The starting design was a 64-residue minibinder against the copper chaperone PCu(A)C from an Acidimicrobiia bacterium. The target sequence may represent one domain of the protein.

Target: MKRYLLLTIAIVAAACSGGDALSLEDPWARPSPTGATTAAFFMTIDNPTDTDETLVSAATDACRVTELHLSAMVDGVMSMQRQENGIPVPASETVTLAPGGLHIMCIDRIADFAEGEELDITLEFVDANGDSHTEELTAVVEDR

Starting design: GLSRSERRERLLELILETARENGISPFEAFARLAQNGDLDEEDAWYLFAYFYDEDGETEFEFPR

Structure prediction before any mutation:
Amino acid sequence: MKRYLLLTIAIVAAACSGGDALSLEDPWARPSPTGATTAAFFMTIDNPTDTDETLVSAATDACRVTELHLSAMVDGVMSMQRQENGIPVPASETVTLAPGGLHIMCIDRIADFAEGEELDITLEFVDANGDSHTEELTAVVEDR
Amino acid sequence: GLSRSERRERLLELILETARENGISPFEAFARLAQNGDLDEEDAWYLFAYFYDEDGETEFEFPR
């Protein structure tokens, strides 16, 4: 009786998640005082690859809704513009999400966003070939 | 003296109180404080995000 089939594993593994991918640096969120229902996430996104990327969405249990926004002032008009087509991160470029500029808006916050709190957020990127991938981060709430 | 965080929290509280007392939206109260010269540009940027909503006002003229 013997059917030992050595199904050898050859599988070497495929585990190349995260090859030469985007580098997501210094993720943080600003504190949200009692009575405020929004918050925001910031970070620096470095694309060292030869392929254009686009940040197309974000998700976190800390927020009921997230949106990608640009704050801009033009000719004395202060505006906040939803980036419905995402935030481009071109090949070999760095894009900074910061107050007064691009950011991830948290609408109807669920977490407190208290200083020192750590909040997990997942970002979805689509590359120029149409392939999507996600990146998971932990942002720290800091008064910067 | 107030730290930057304490100043911004106080401004946010003032905006929300003004909105409630006058029966106006928090965005309108924020815009009135900015137009009265009560906010510098840096504070206006930090506070503006708190009052955004997807069906509401998304821009206003900031006085110089």

The binder's third helix lay across the target's strands, with Trp45 and Phe48 against a methionine-rich surface that included target Met73, Met78 and Met80. Binder residues 58 to 62 ran alongside the target's strand edge, making backbone hydrogen bonds to Met80, Met78 and Gly76. The binder's first helix reached target Pro33, Asp143 and Arg144.

All structures and binding effects described here were computed, not measured. Each variant was made from the working design, the best one up to that point, and compared with it.

## Glu61Val

Glu61Val was neither a better nor a poorer predicted binder, and was not kept. In the binder's strand, both glutamate and valine only grazed target Gly76 and Val77, which probably left little for a change in charge or shape to affect.

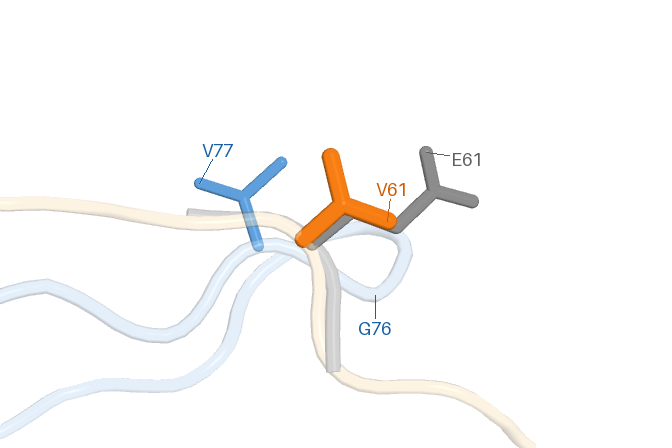
Glu61Val near target Gly76 and Val77, with the old side chain in gray, the new one in orange and target residues in blue. In every panel, a dashed line is a polar contact in that particular model; the text goes by what most predictions agree on, which may be fewer bonds.

## Thr58Lys

Thr58Lys gave a better predicted binder and became the working design. Either residue in this binder loop made a backbone hydrogen bond with target Met80. Elsewhere, binder Glu61 settled against target Val77, while some contacts with target Thr38, Met73 and Met78 were lost. These shifts did not explain the gain.

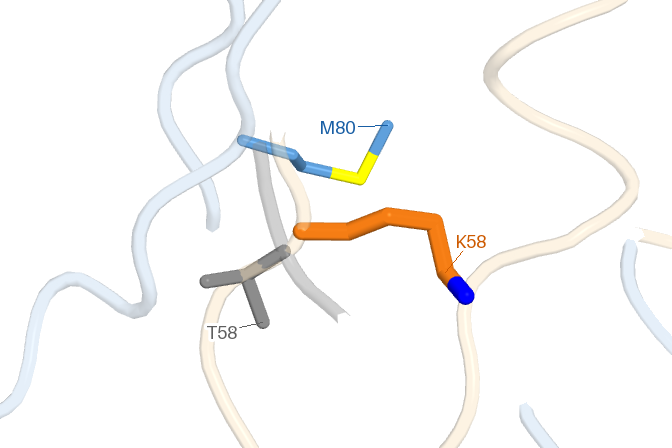
Thr58Lys beside target Met80.

## Phe48Lys

With Phe48Lys, the design was a much poorer predicted binder, and the mutation was dropped. From the third helix, phenylalanine had rested on target Met78, Ser79 and Met80. The lysine variant could not be placed on the target with confidence, so its contacts were unknown. Burying a charge against the methionines was probably costly.

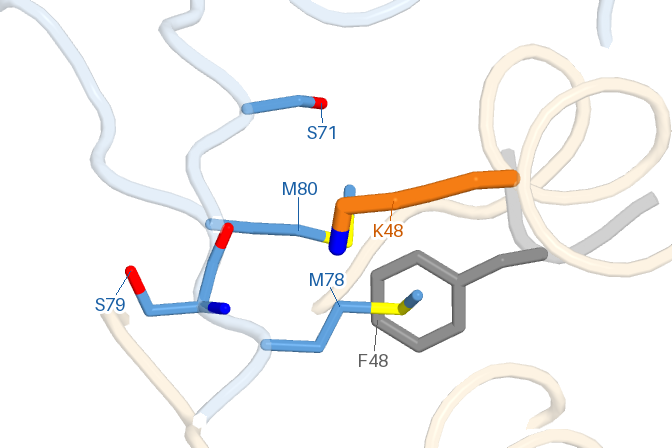
Phe48Lys with target Ser71, Met78, Ser79 and Met80.

## Ala49Ile

Ala49Ile made a better predicted binder and was carried forward. Alanine, in the third helix, had hardly reached the target. Isoleucine packed against target Ala40, His103 and Met105, and its backbone hydrogen-bonded to target Thr38. The branched nonpolar side chain appeared to fill space that a methyl group had left empty.

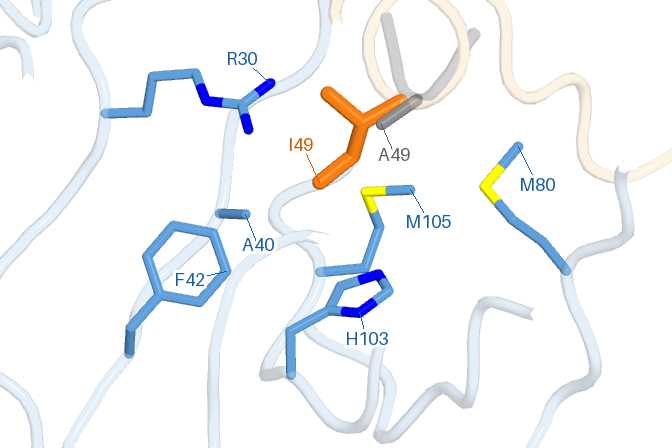
Ala49Ile among target Arg30, Ala40, Phe42, Met80, His103 and Met105.

## Trp45Leu/Phe48Met/Phe60Tyr

The combination Trp45Leu/Phe48Met/Phe60Tyr was a poorer predicted binder and was discarded. Leu45 retained tryptophan's contacts with target Ser71, Ala72 and Gly100, but no longer reached Met73 or Met78. Binder Met48 covered the same residues as phenylalanine had. In the binder's strand, Tyr60 kept the backbone bond to target Met78 and also packed against it. This variant could not show which mutation was responsible.

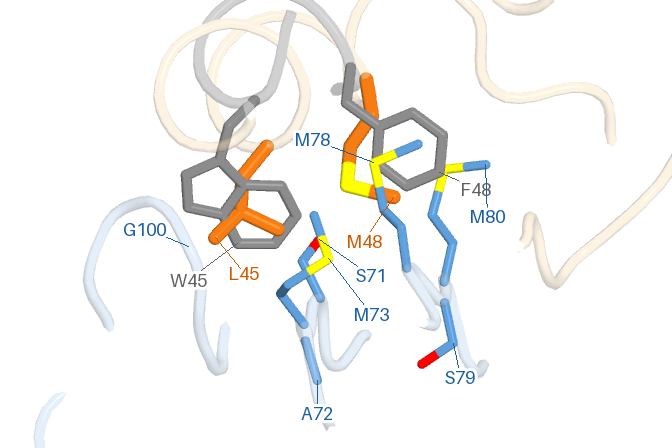
Trp45Leu and Phe48Met with target Ser71, Met73, Met78, Met80 and Gly100.

## Trp45Val

Trp45Val was about as good a predicted binder as the working design, which stayed in place. Valine gave up the broad contact that tryptophan had made from the third helix, and only brushed target Met78, Pro99 and Gly100. Binder Ala44 and Phe60 closed in on target Met78, perhaps compensating. A large footprint evidently did not make the tryptophan essential.

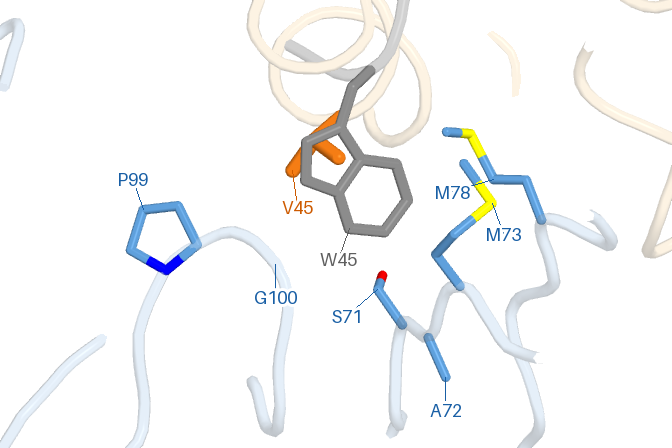
Trp45Val near target Ser71, Ala72, Met73, Met78, Pro99 and Gly100.

## Tyr52Gln

A poorer predicted binder resulted from Tyr52Gln, so tyrosine stayed. From the loop after the third helix, it had hydrogen-bonded to target Glu67 and packed on His69, Met80, Met105 and Ile107. Glutamine held on to the methionines alone. The site seemed to suit a long aromatic side chain that could cover nonpolar surface and reach a polar partner.

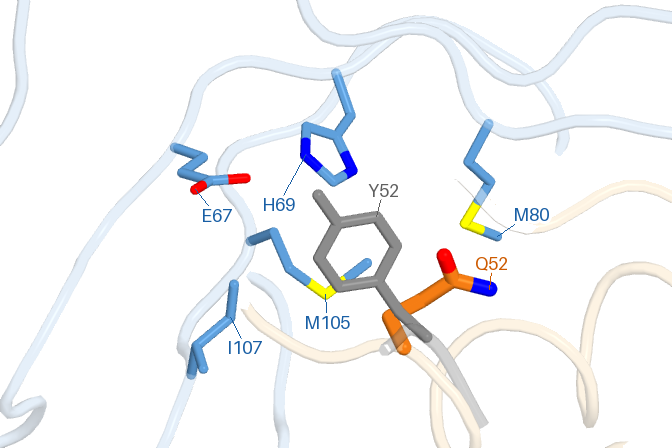
Tyr52Gln with target Glu67, His69, Met80, Met105 and Ile107.

## Lys58Asn

Lys58Asn produced a much better predicted binder and became the new working design. The loop's backbone bond with target Met80 was unchanged. Binder Ala44 and Ile49 gained packing on target Met78 and Ala39, respectively, while some contacts with target Arg30 and Gly35 were lost. Asparagine readily adopts turn conformations and may have suited the approach to the strand, but the contacts gave no clear reason for so large a gain.

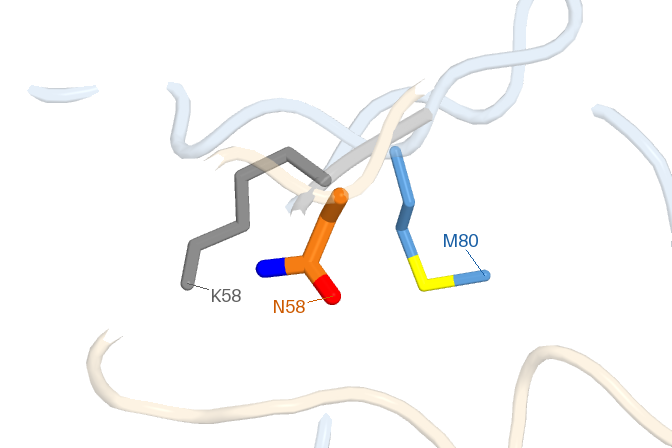
Lys58Asn beside target Met80.

## Asn58Gln

The Asn58Gln variant was a much poorer predicted binder and was set aside. Glutamine offered the same amide on a side chain one methylene longer, and the backbone bond with target Met80 persisted. The only new contact, binder Glu59 on target Val77, did not account for the drop. An amide alone was apparently not enough in this loop.

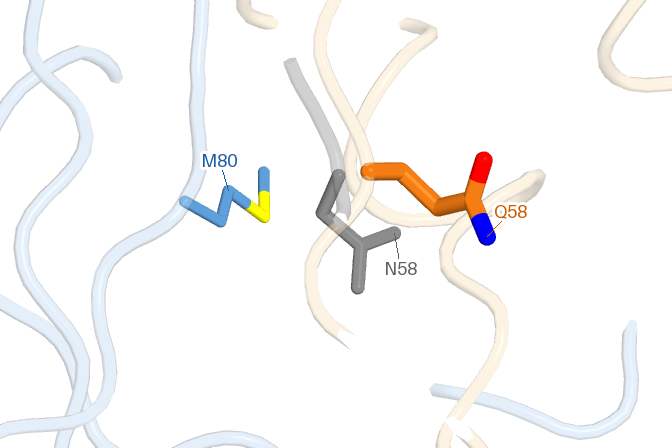
Asn58Gln next to target Met80.

## Phe48Met

On its own, Phe48Met left the design an equally good predicted binder, and it was not adopted. Methionine lay on target Met78, Ser79 and Met80 just as phenylalanine had. Together with the lysine result, this suggested that the position needed nonpolar bulk but could do without a ring.

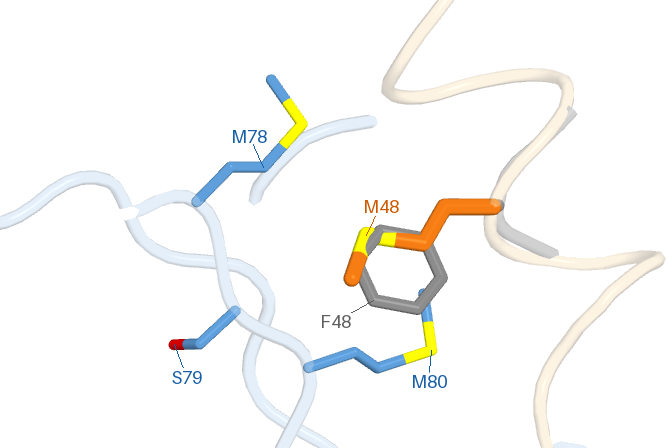
Phe48Met against target Met78, Ser79 and Met80.

## Ile49Phe/Asn58Ile/Phe60Leu

Ile49Phe/Asn58Ile/Phe60Leu was a much poorer predicted binder, and none of its mutations was kept. Phe49 added target Arg30 and Met80 to the contacts isoleucine had made. Binder Ile58 and Leu60 preserved the backbone bonds to target Met80 and Met78, while binder Ala44 lost its packing on Met78. Crowding at 49, loss of the asparagine or the smaller side chain at 60 could each have contributed.

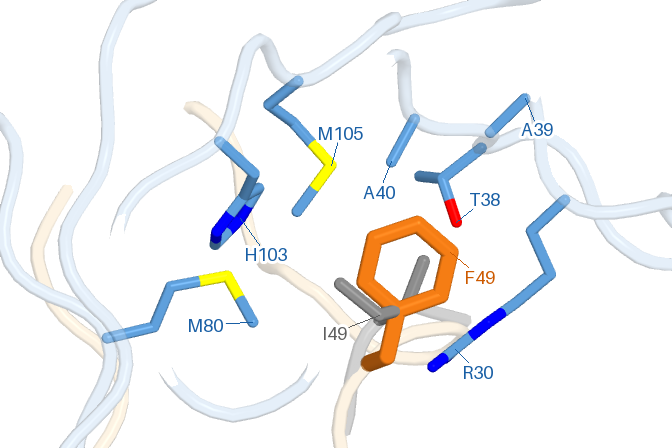
Ile49Phe among target Arg30, Thr38, Ala40, Met80, His103 and Met105.

## Ala44Trp

Ala44Trp also yielded a much poorer predicted binder and was rejected. Alanine in the third helix had touched target Met78, and tryptophan reached Met73 as well. However, binder Glu41 lost target Met73 and binder Ile49 lost target His103. The large ring may have kept the helix from seating properly.

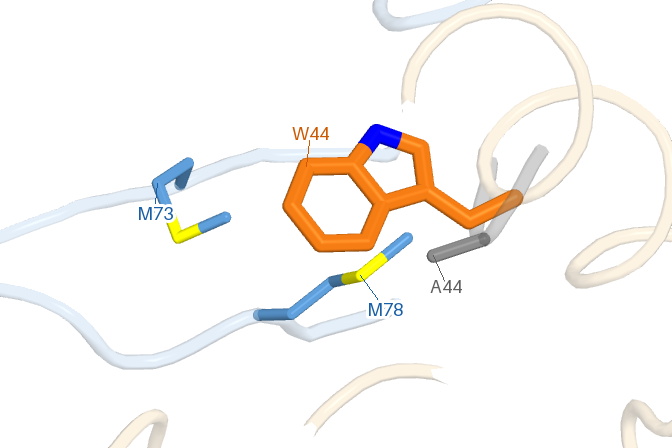
Ala44Trp against target Met73 and Met78.

## Phe48Trp

Phe48Trp turned the design into a poorer predicted binder, so phenylalanine remained. Tryptophan contacted the same target residues, Met78, Ser79 and Met80, while binder Tyr50 shifted off target Thr38 and onto Pro31 and Ser32. Since methionine had been tolerated and lysine had not, the site seemed to prefer a nonpolar side chain no larger than phenylalanine.

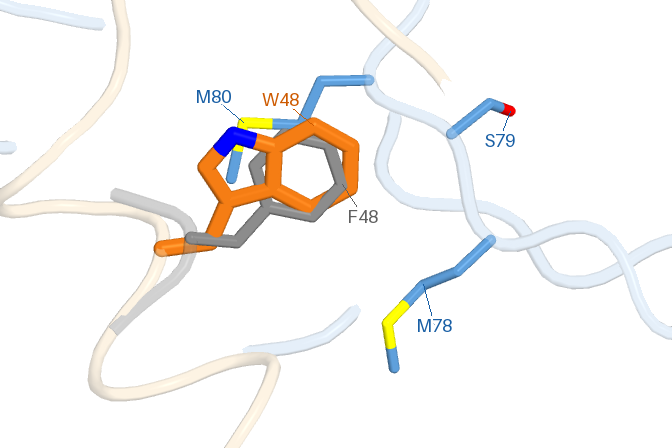
Phe48Trp against target Met78, Ser79 and Met80.

## Tyr46Met/Ile49Phe/Asn58Ile

Together, Tyr46Met/Ile49Phe/Asn58Ile made a much poorer predicted binder and were dropped. In the third helix, Met46 scarcely met target Arg30, on which tyrosine had packed, and Phe49 picked up target Met80 but lost Ala39. Binder Ile58 kept its backbone bond. A new salt bridge from binder Arg8 to target Asp143 did not rescue the variant. Ile49Phe and Asn58Ile had now shared two large setbacks, but neither had been tested alone.

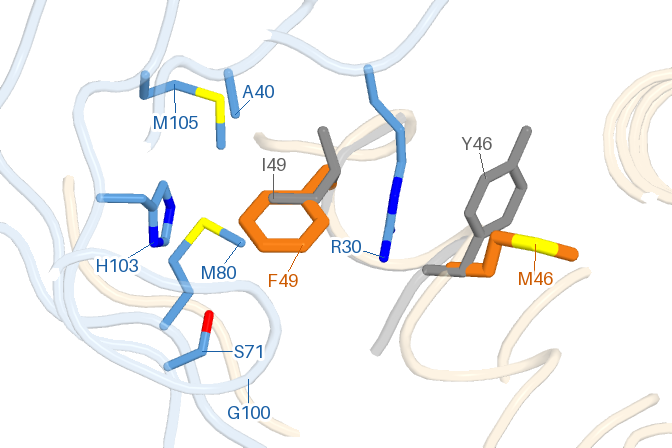
Ile49Phe and Tyr46Met with target Arg30, Ala40, Met80, His103 and Met105.

## Tyr50Ser

The design carrying Tyr50Ser was a much poorer predicted binder and went no further. Tyrosine, at the end of the third helix, had packed on target Pro33, Ala36 and Thr38 and hydrogen-bonded to the backbone of Pro31. Serine lost all of this, instead bonding to target Arg30 and, through its backbone, Thr38. These polar contacts apparently could not replace a ring lying against the target loop.

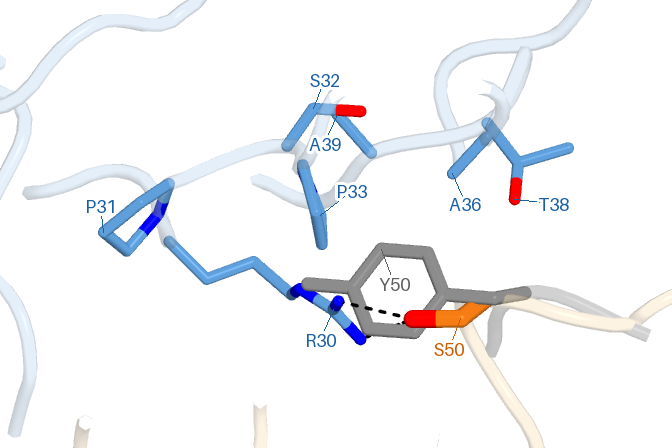
Tyr50Ser with target Arg30, Pro31, Pro33, Ala36 and Thr38.

## Phe62Pro

Phe62Pro led to a poorer predicted binder and was not retained. Just past the binder's strand, proline still touched target Met73 and Met78, but the backbone hydrogen bond with target Gly76 disappeared. Proline has no backbone NH to donate, so it probably loosened the end of the strand pairing. Binder Phe48 also lost contact with target Met78.

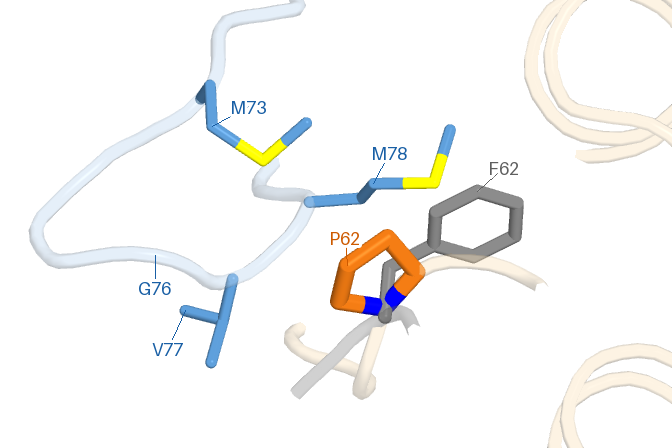
Phe62Pro with target Met73, Gly76, Val77 and Met78.

## Glu54Asn

Glu54Asn was a much poorer predicted binder, and glutamate was kept. In the loop after the third helix, glutamate had formed a salt bridge with target Arg64 and packed on Ile107, although it lay near the like charges of target Glu67 and Asp108. The shorter, neutral asparagine only skimmed Ile107. The salt bridge and packing seemed to be worth more than relief from that repulsion.

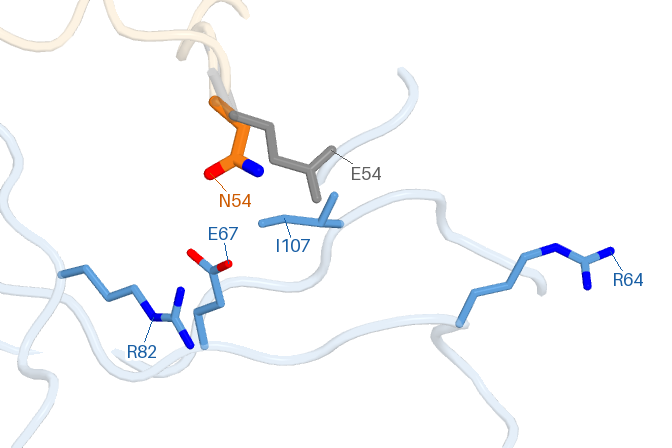
Glu54Asn near target Arg64, Glu67, Arg82 and Ile107.

## Phe60Leu

Tested alone, Phe60Leu gave a poorer predicted binder and was left out. Like phenylalanine, leucine paired with the backbone of target Met78 and packed against that residue, so the contacts did not explain the loss. A flat phenyl ring may fit the methionine more closely, or support the binder's strand better.

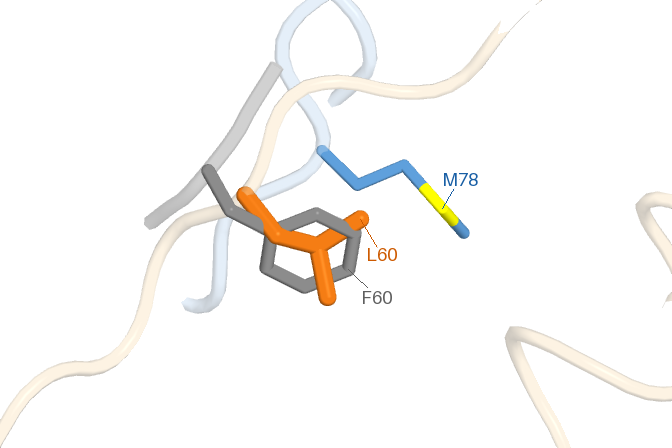
Phe60Leu against target Met78.

## Leu12Arg/Tyr50Phe/Glu59Arg

Leu12Arg/Tyr50Phe/Glu59Arg was a better predicted binder and became the working design. In the first helix, Arg12 kept leucine's packing on target Pro33 and added a hydrogen bond to the backbone of Thr34. Binder Phe50 lost the hydroxyl's bond to target Pro31, but still covered Pro33, Ala36 and Thr38 and gained Ser32. In the binder's strand, Arg59 extended glutamate's contact with target Ser79 to Val77. No single mutation could be credited, although the tyrosine hydroxyl was dispensable in this combination.

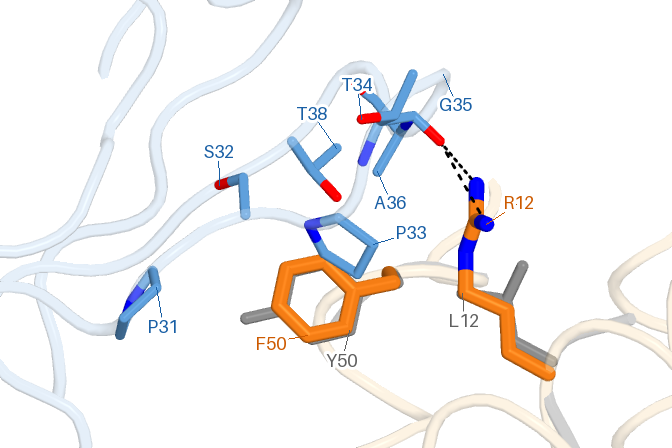
Tyr50Phe and Leu12Arg along the target loop from Pro31 to Ala36, with target Thr38.

## The resulting design

The last working design was the best overall. It carried Leu12Arg/Ala49Ile/Tyr50Phe/Thr58Asn/Glu59Arg and was a much better predicted binder than the start, with a confidently modelled interface.

Final design: GLSRSERRERLRELILETARENGISPFEAFARLAQNGDLDEEDAWYLFIFFYDEDGENRFEFPR

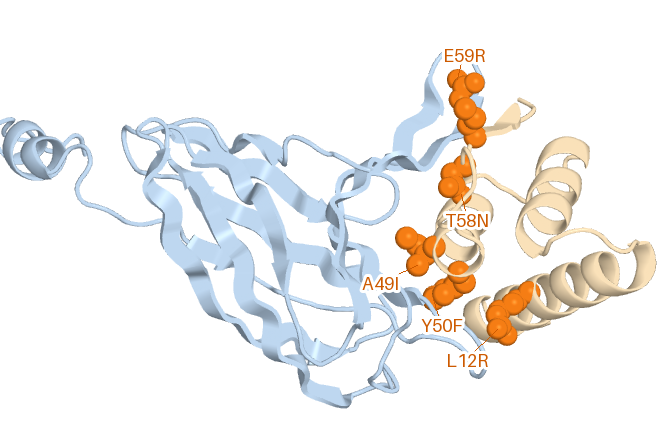
The final complex, with the target in pale blue, the binder in pale orange and side chains that differ from the start as orange spheres.

## What the target wants

The predictions favored nonpolar side chains of the right size along the binder's third helix. These were phenylalanine or methionine at 48, against target Met78 and Met80, and isoleucine at 49, against target Ala40, His103 and Met105. An aromatic ring at 50 covered the target loop around Pro33, and small alanine suited 44. In the following binder loop, they favored Tyr52 over target Met80 and Met105, and Glu54 within reach of target Arg64.

They also favored unbroken backbone pairing with target Gly76, Met78 and Met80, supported by binder Asn58, Phe60 and Phe62. The preference for asparagine was strong even though the contacts did not explain it. Arginines at binder positions 12 and 59 were favored only as part of a combination with Phe50, while positions 45 and 61 each tolerated valine.

The predictions argued against lysine at binder position 48, tryptophan at 44 or 48, serine at 50, glutamine at 52 or 58, asparagine at 54, leucine at 60 and proline at 62. Touching more of the target did not reliably make a better predicted binder, and a side chain's fit appeared to matter more than its bulk.